An arginine near the start of a helix stands in the middle of the binding site on this target, a DUF4325 domain-containing protein from Gammaproteobacteria. Around it lie a serine, several acidic side chains and loops rich in arginine and lysine. A helical minibinder of 73 residues was mutated against this surface, each variant being made from the best design so far. Nothing here was measured: every structure and every effect is a prediction.

The target sequence was: MNSHKTIPVTTEFHPRPKGRYAKDAPGCEKSSGEVFRKQCLVPALREFDSVLVDLTGYNRYGRSFLDEAFGGLISREHFTKAELDKKLTVKHDDVESFISIINERIISAEENRLKE

The starting binder was: NFNFERPTPASQRAVMRYIQQLGRRLERLLRQGRLNRRREARRIYRIQEELERLGYPKEAIDRLDFILEMIDQ

In silico complex, binder last:
């Protein structure tokens, strides 16, 4: 019926994601929020009806990573919050505050989009 | 602990200076083996949250993330 993708971040993308942009520091070309968004999130959101992002397995995600990966879906890739509400789910089995941060950054990016 | 103003060019410069000074202090404590990493990380998370709420430039958040990485190693 509806297609679905699960992205286990620490095994499918990077075991210790860090940084906002690919050029922030050595290793960020593989670990950053910009890279995760472009290589994993956007292709999955375009191809599948629903996407679950599982952050479990790493407890030190930075706000820069989360903001660029998820807020960037709106600010950089021009998704709307309504689209993300339909398609995107994020979880972390151990740290609920990452979900709160992601939601807040998505809301902030949507507010800025509506002011355009 | 912090009562940041709404962002202006002057307050943005003051915040960047504060972050630089914080980084130097925490680096010194780390080298001395005197850093309470959990407490300082919580403080930095709260600073980041407040700066984002007020609309400070992403550069401030990113510099604080580098400090978090430094003290977490």
């Amino acid at each position: 019926m509806n297609s679905h993708k699960t992205i286990p971040v620490t095994t499918e993308f990077h075991p210790r994601p860090k940084g906002r942009y690919a050029k922030d520091a050595p290793g960020c070309e593989k670990s950053s929020g910009e890279v995760f968004r472009k290589q994993c999130l956007v292709p999955a959101l375009r191809e599948f009806d629903s996407v679950l992002v599982d952050l479990t397995g790493y407890n030190r995600y930075g706000r820069s990573f989360l903001d660029e990966a998820f807020g960037g879906l709106i600010s950089r890739e021009h998704f709307t919050k309504a689209e993300l509400d339909k398609k995107l789910t994020v979880k972390h089995d151990d740290v609920e505050s990452f979900i709160s941060i992601i939601n807040e950054r998505i809301i902030s990016a949507e507010e800025n989009r509506l002011k355009e | 602990n912090f009562n940041f103003e709404r962002p202006t060019p002057a307050s943005q410069r003051a915040v960047m200076r504060y972050i630089q000074q914080l980084g130097r202090r925490l680096e010194r404590l780390l080298r001395q083996g005197r850093l309470n990493r959990r407490r300082e990380a919580r403080r930095i998370y709260r600073i980041q949250e407040e700066l984002e709420r007020l609309g400070y430039p992403k550069e401030a958040i990113d510099r604080l993330d580098f400090i978090l990485e430094m003290i977490d190693q």

The starting design met the target through its second and third helices. From the second, binder Q48 lay against target R63, while E52 formed salt bridges with target R63 and R105. Along the third, binder K58 paired with target D67, D62 with R20, E69 with K18 and D72 with R60. Between these pairs, binder I61 rested on target R63, and binder D65 made hydrogen bonds to target S64 and to the backbone of R63 and S64.

The variant I61M was predicted to bind more loosely than the starting design, and was set aside. The isoleucine, in the third helix, had packed against target R63, whereas the methionine only grazed target S64. An arginine has a hydrocarbon stem that can rest on a nonpolar neighbor, and the compact, branched isoleucine probably offered a better seat than the flexible methionine.

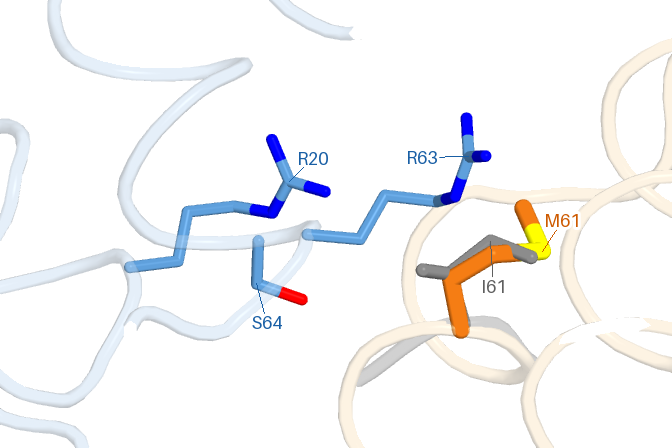
I61M near target R20, R63 and S64, with the old side chain in gray, the new one in orange and the target's residues in blue. The close-ups each come from a single predicted structure, whose polar contacts are dashed; a bond that most other predictions lack is treated as absent in the text.

With F66S, the binder was expected to bind about as strongly as before, and the mutation was not kept. The phenylalanine, also in the third helix, had only brushed target D24, and the serine made no lasting contact. The salt bridge from binder E69 to target K18 disappeared as well, which suggests that neither it nor the ring contributed much at this stage.

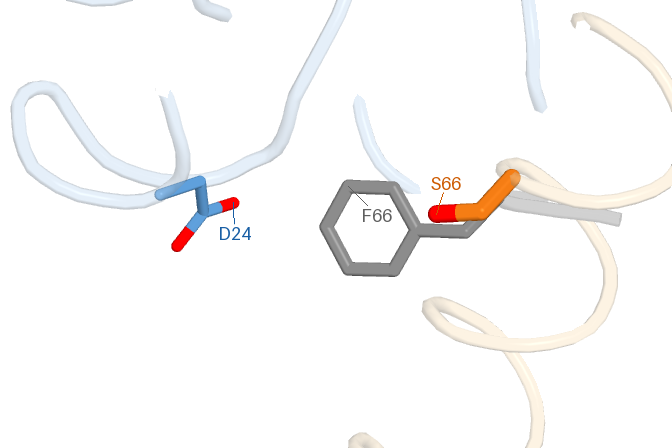
F66S beside target D24.

The double mutation E52D/K58Y made the binder far less sticky toward the target in the model, and was discarded. No reliable bound arrangement emerged, so the new side chains could not be assigned contacts. Aspartate keeps the charge of E52 but has less reach toward target R63 and R105, while tyrosine lacks the charge that paired K58 with target D67. Either loss, or both, could have been responsible.

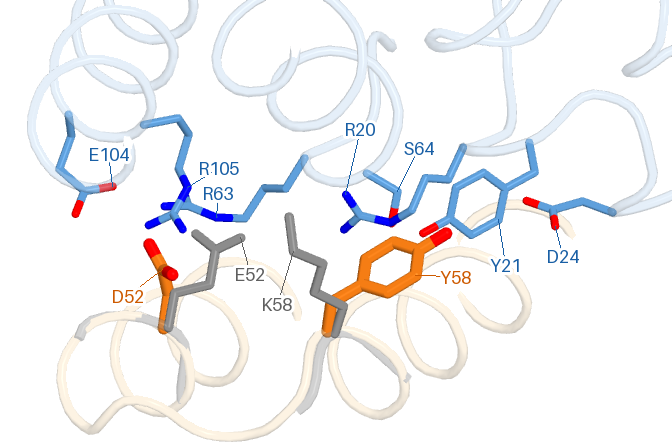
E52D/K58Y laid onto the earlier design's pose, among target R20, Y21, D24, R63, S64, E104 and R105.

The binder mutation R63K gave a predicted gain in binding, and this variant became the best design so far. The position lies in the binder's third helix and merely shares its number with the target's arginine. Neither the old side chain nor the new one held any steady contact with the target, and both are positively charged. The contacts did not explain the gain.

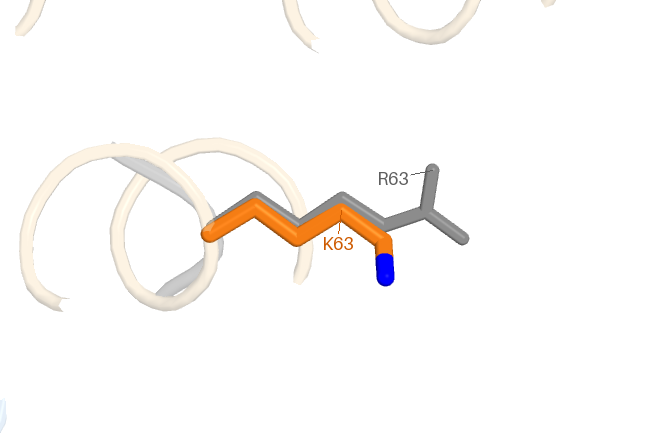
R63K on the binder, with no target residue close enough to be drawn.

K58D was computed to bind far more weakly than the best design so far, and was rejected. The lysine, in the third helix, had formed a salt bridge with target D67 while lying against the like-charged R20. Aspartate reversed both relationships, pairing with R20 and bringing negative charge close to D67. The exchange was evidently not an even one. Target R20 already had an acidic partner in binder D62, so a further one may have added little to offset the repulsion from D67.

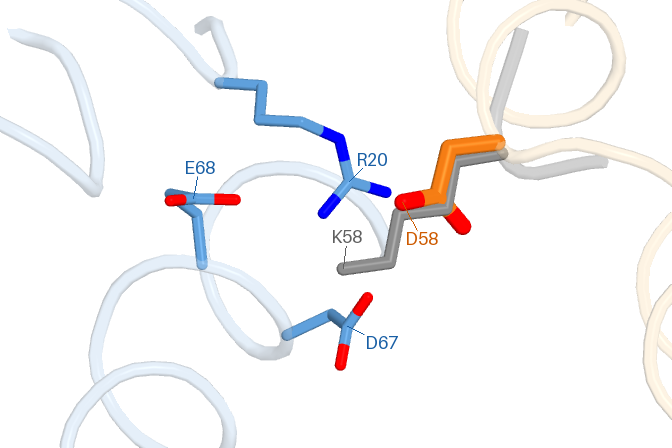
K58D among target R20, D67 and E68.

Y45Q/E69W made the binder stickier in the model, and both mutations were carried forward. Position 45, in the second helix, had no steady contact with the target as either tyrosine or glutamine. At position 69, in the third helix, the glutamate's salt bridge to target K18 was lost, but the tryptophan still packed against that lysine. An indole ring offers a broad face to a lysine's hydrocarbon chain, and at an exposed edge such packing can be worth more than an ion pair. This is a plausible account, although neither mutation was tried alone.

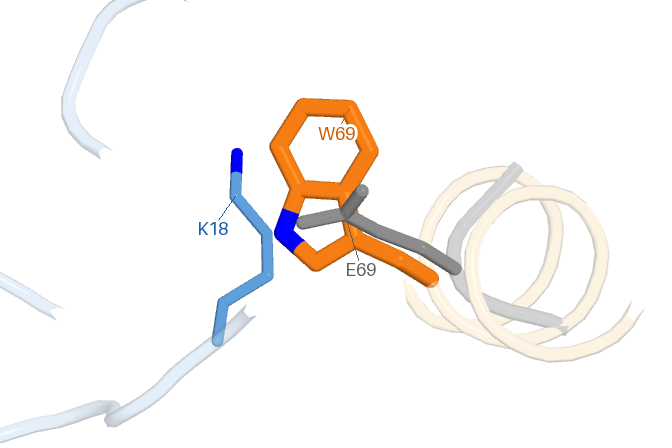
E69W beside target K18.

A41F was predicted to be on par with the best design so far, and was not retained. The alanine, in the second helix, had not engaged the target, whereas the phenylalanine reached target R60 and lay against it. Aromatic rings often associate well with arginine, but here the added contact brought no evident benefit, perhaps because so exposed a side chain was hard to hold in place.

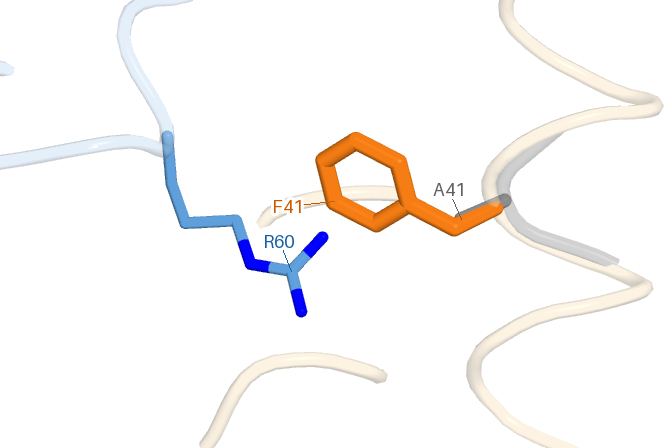
A41F beside target R60.

The N1M variant was likewise expected to bind about as strongly as the best design so far, which stayed unchanged. The first residue of the binder sits in a loop, and neither asparagine nor methionine made a lasting contact from there. A neutral result was consistent with a position outside the interface.

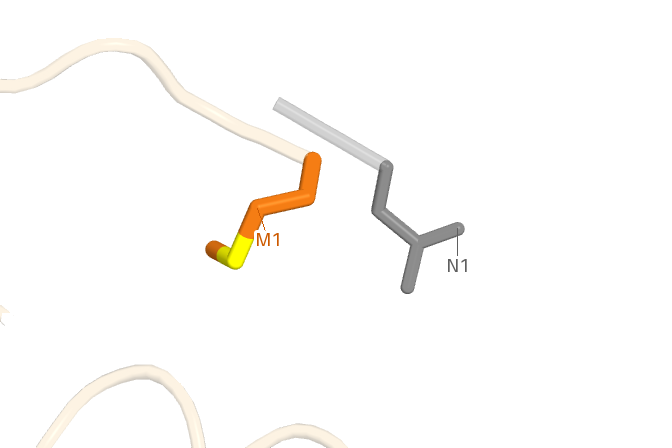
N1M, with no target residue near enough to be shown.

Q48V/D72S left the binder far less sticky by prediction, and was abandoned. Binder Q48 had packed against target R63, and D72, at the end of the third helix, had formed a salt bridge with target R60. The variant had no dependable docked structure. Valine is shorter than glutamine, nonpolar and less at home in a helix, while serine is small and uncharged. Both contacts were thus put at risk together, and their shares of the loss could not be separated.

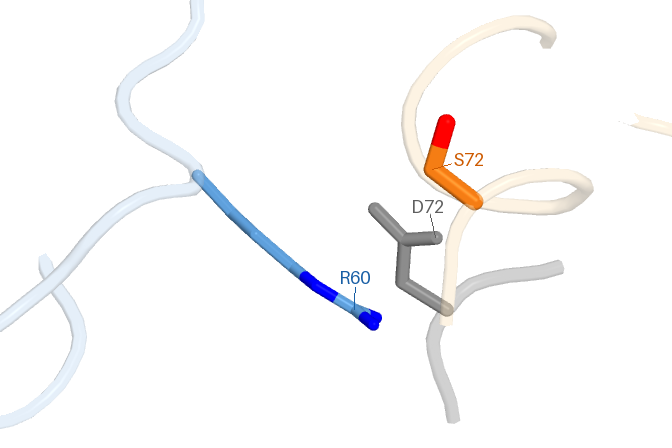
D72S beside target R60.

E52P/F66M was modelled as a far looser binder than the best design so far, and was also dropped. Binder E52 had held a salt bridge with target R63, and the proline made no steady contact. Proline also lacks the backbone amide hydrogen that a helix needs, so it may have distorted the second helix.

By this stage binder F66 had come to lie against target K18, G19, D24 and A25, whereas the methionine only skimmed A25. Binder D62 also moved away from the like-charged target D24, without rescuing the variant. The earlier tolerance of F66S might point toward the proline, but the ring had been much less engaged then, so either mutation could have contributed.

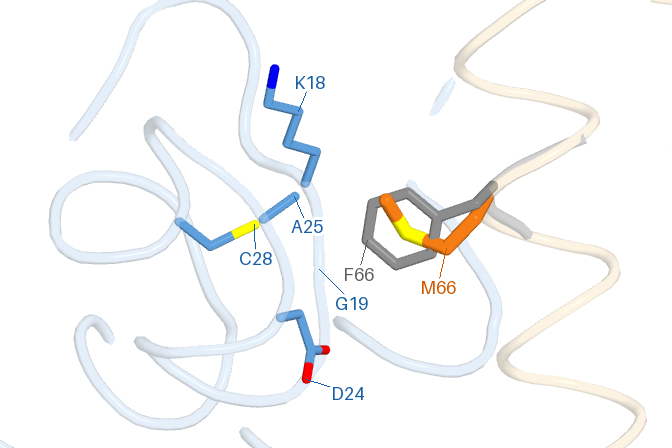
F66M among target K18, G19, D24, A25 and C28.

D62H was predicted to bind far more weakly, and the aspartate was kept. From the third helix, binder D62 had packed against target R20 and formed a salt bridge with it, despite the nearby negative charge of target D24. With histidine, the binder could not be placed on the target with any confidence. Histidine is bulkier and mostly neutral, so the likely cause was the loss of a compact counter-charge for R20.

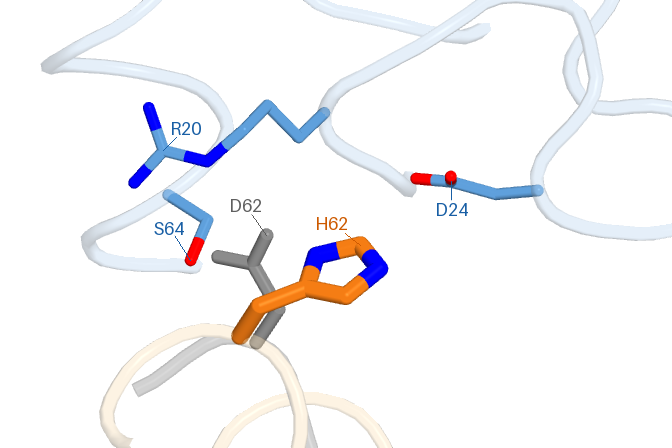
D62H among target R20, D24 and S64.

Q12L/E27R made the binder neither more nor less sticky in the model, and was not carried forward. Both positions lie in the first helix, and neither had a steady contact with the target before or after mutation. Binder D65 picked up some packing against target S64, with no apparent consequence. Even a pair that included a charge reversal was tolerated on this part of the binder.

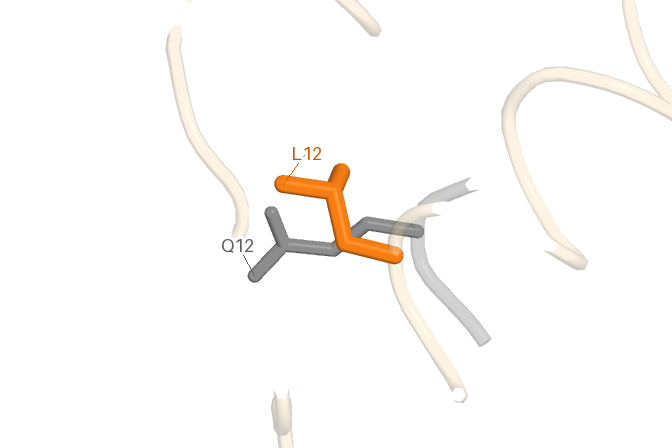
Q12L, with no target residue within drawing distance.

Q48N was expected to bind far more loosely than the best design so far, and was rejected. Asparagine has the same amide as glutamine on a chain one carbon shorter, and it still packed against target R63. The changes appeared elsewhere: binder E49 came to rest on target R63, while binder K58 lost its salt bridge with target D67 and approached the like-charged target R76. The shorter side chain may have let the binder settle differently, at the expense of an ion pair on another helix. The result also made Q48V a credible contributor to the earlier loss with Q48V/D72S.

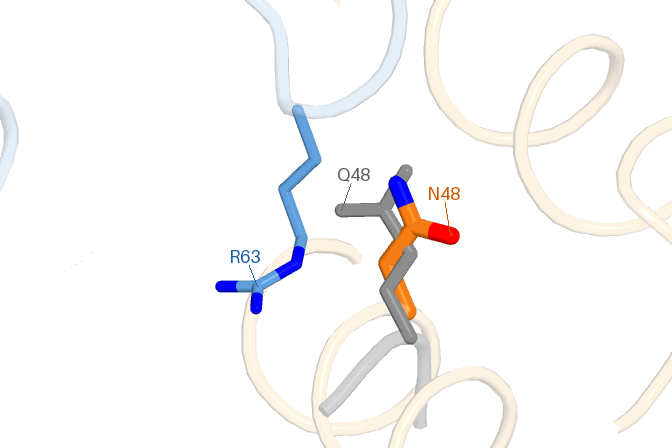
Q48N beside target R63.

D62Y was computed to bind far more weakly, and was discarded. As with histidine, no trustworthy complex was obtained once the aspartate that paired with target R20 was gone. Tyrosine can in principle stack against arginine, but nothing suggested that it did so here. Both replacements removed the charge and added bulk, so the position appeared to need an acid, a small side chain, or both.

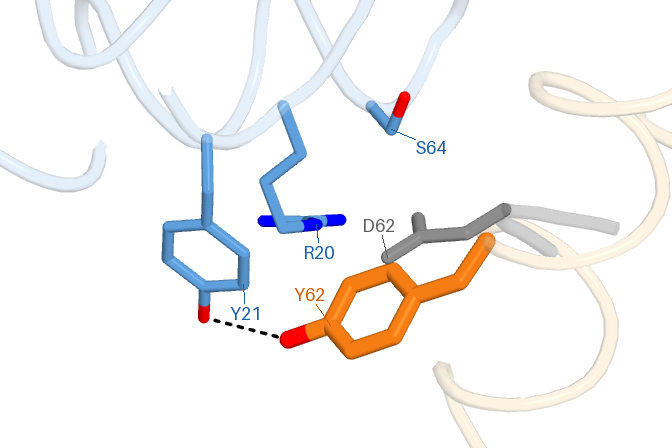
D62Y among target R20, Y21 and S64.

K58Q made the binder less sticky in the model, and the lysine stayed. Glutamine preserved the packing against target R20 and removed the like-charge encounter with it, but gave up the salt bridge to target D67. The loss was clear, though smaller than with K58D. Lysine thus did best, a neutral amide worse and an acid worse still, an order suggesting that this position answered chiefly to the negative charge of D67.

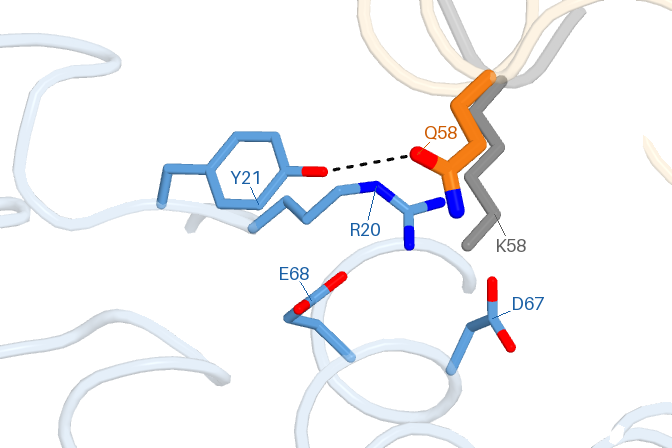
K58Q among target R20, Y21, D67 and E68.

D72Q was predicted to bind more tightly than the best design so far, and took its place. The aspartate's salt bridge with target R60 was lost, but the glutamine still packed against that arginine, and a hydrogen bond involving the backbone now linked the two residues. Binder D65 also gained packing against target S64. At the exposed end of a helix, where water weakens ion pairs, the new hydrogen bond may have been the more useful interaction. The loss of charge at position 72 was therefore unlikely, by itself, to explain the result with Q48V/D72S.

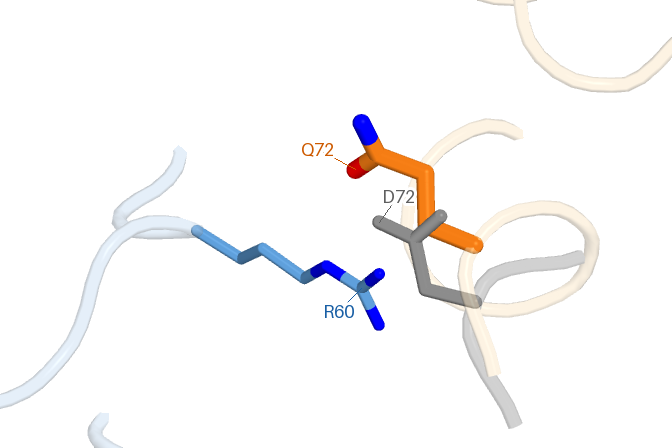
D72Q beside target R60.

The best design overall carried Y45Q, R63K, E69W and D72Q. It was predicted to bind far better than the starting design, through a confidently modelled interface in which binder E49 had joined E52 in pairing with target R63.

Its sequence was: NFNFERPTPASQRAVMRYIQQLGRRLERLLRQGRLNRRREARRIQRIQEELERLGYPKEAIDKLDFILWMIQQ

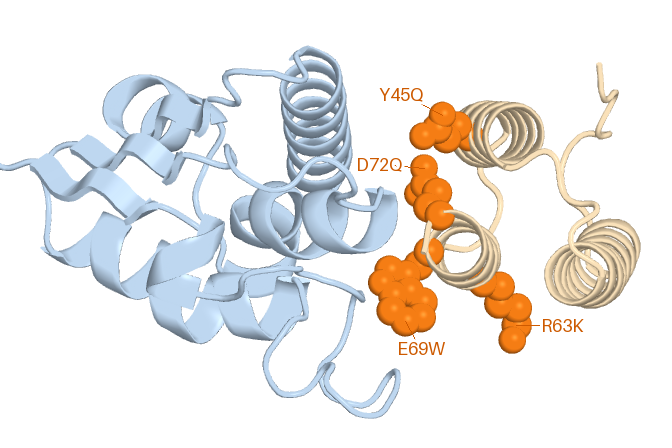
The whole final complex, with the target in pale blue, the binder in pale orange and the side chains that differ from the start as orange spheres.

On this target, the predictions favored a binder with precisely placed charges at the center of its interface: aspartate at position 62 for target R20, lysine at 58 for target D67, and glutamate at 52 for target R63 and R105, although that glutamate was only ever changed in double mutants. They preferred the full length of glutamine at 48 and the branched isoleucine at 61, both near target R63. Binder D65 hydrogen-bonded to target R63 and S64, and E49 paired with R63, but neither was mutated.

Toward the edge, salt bridges appeared dispensable. The favored design placed glutamine at 72 against target R60, tryptophan at 69 against K18, and phenylalanine at 66 along the target loop from K18 to A25, with the strongest evidence for the glutamine. The changes tried in the first helix and at the amino terminus made little difference. The predictions argued against rings at 62, removal or reversal of the charge at 58, shortening at 48, methionine at 61 and, less directly, aspartate or proline at 52.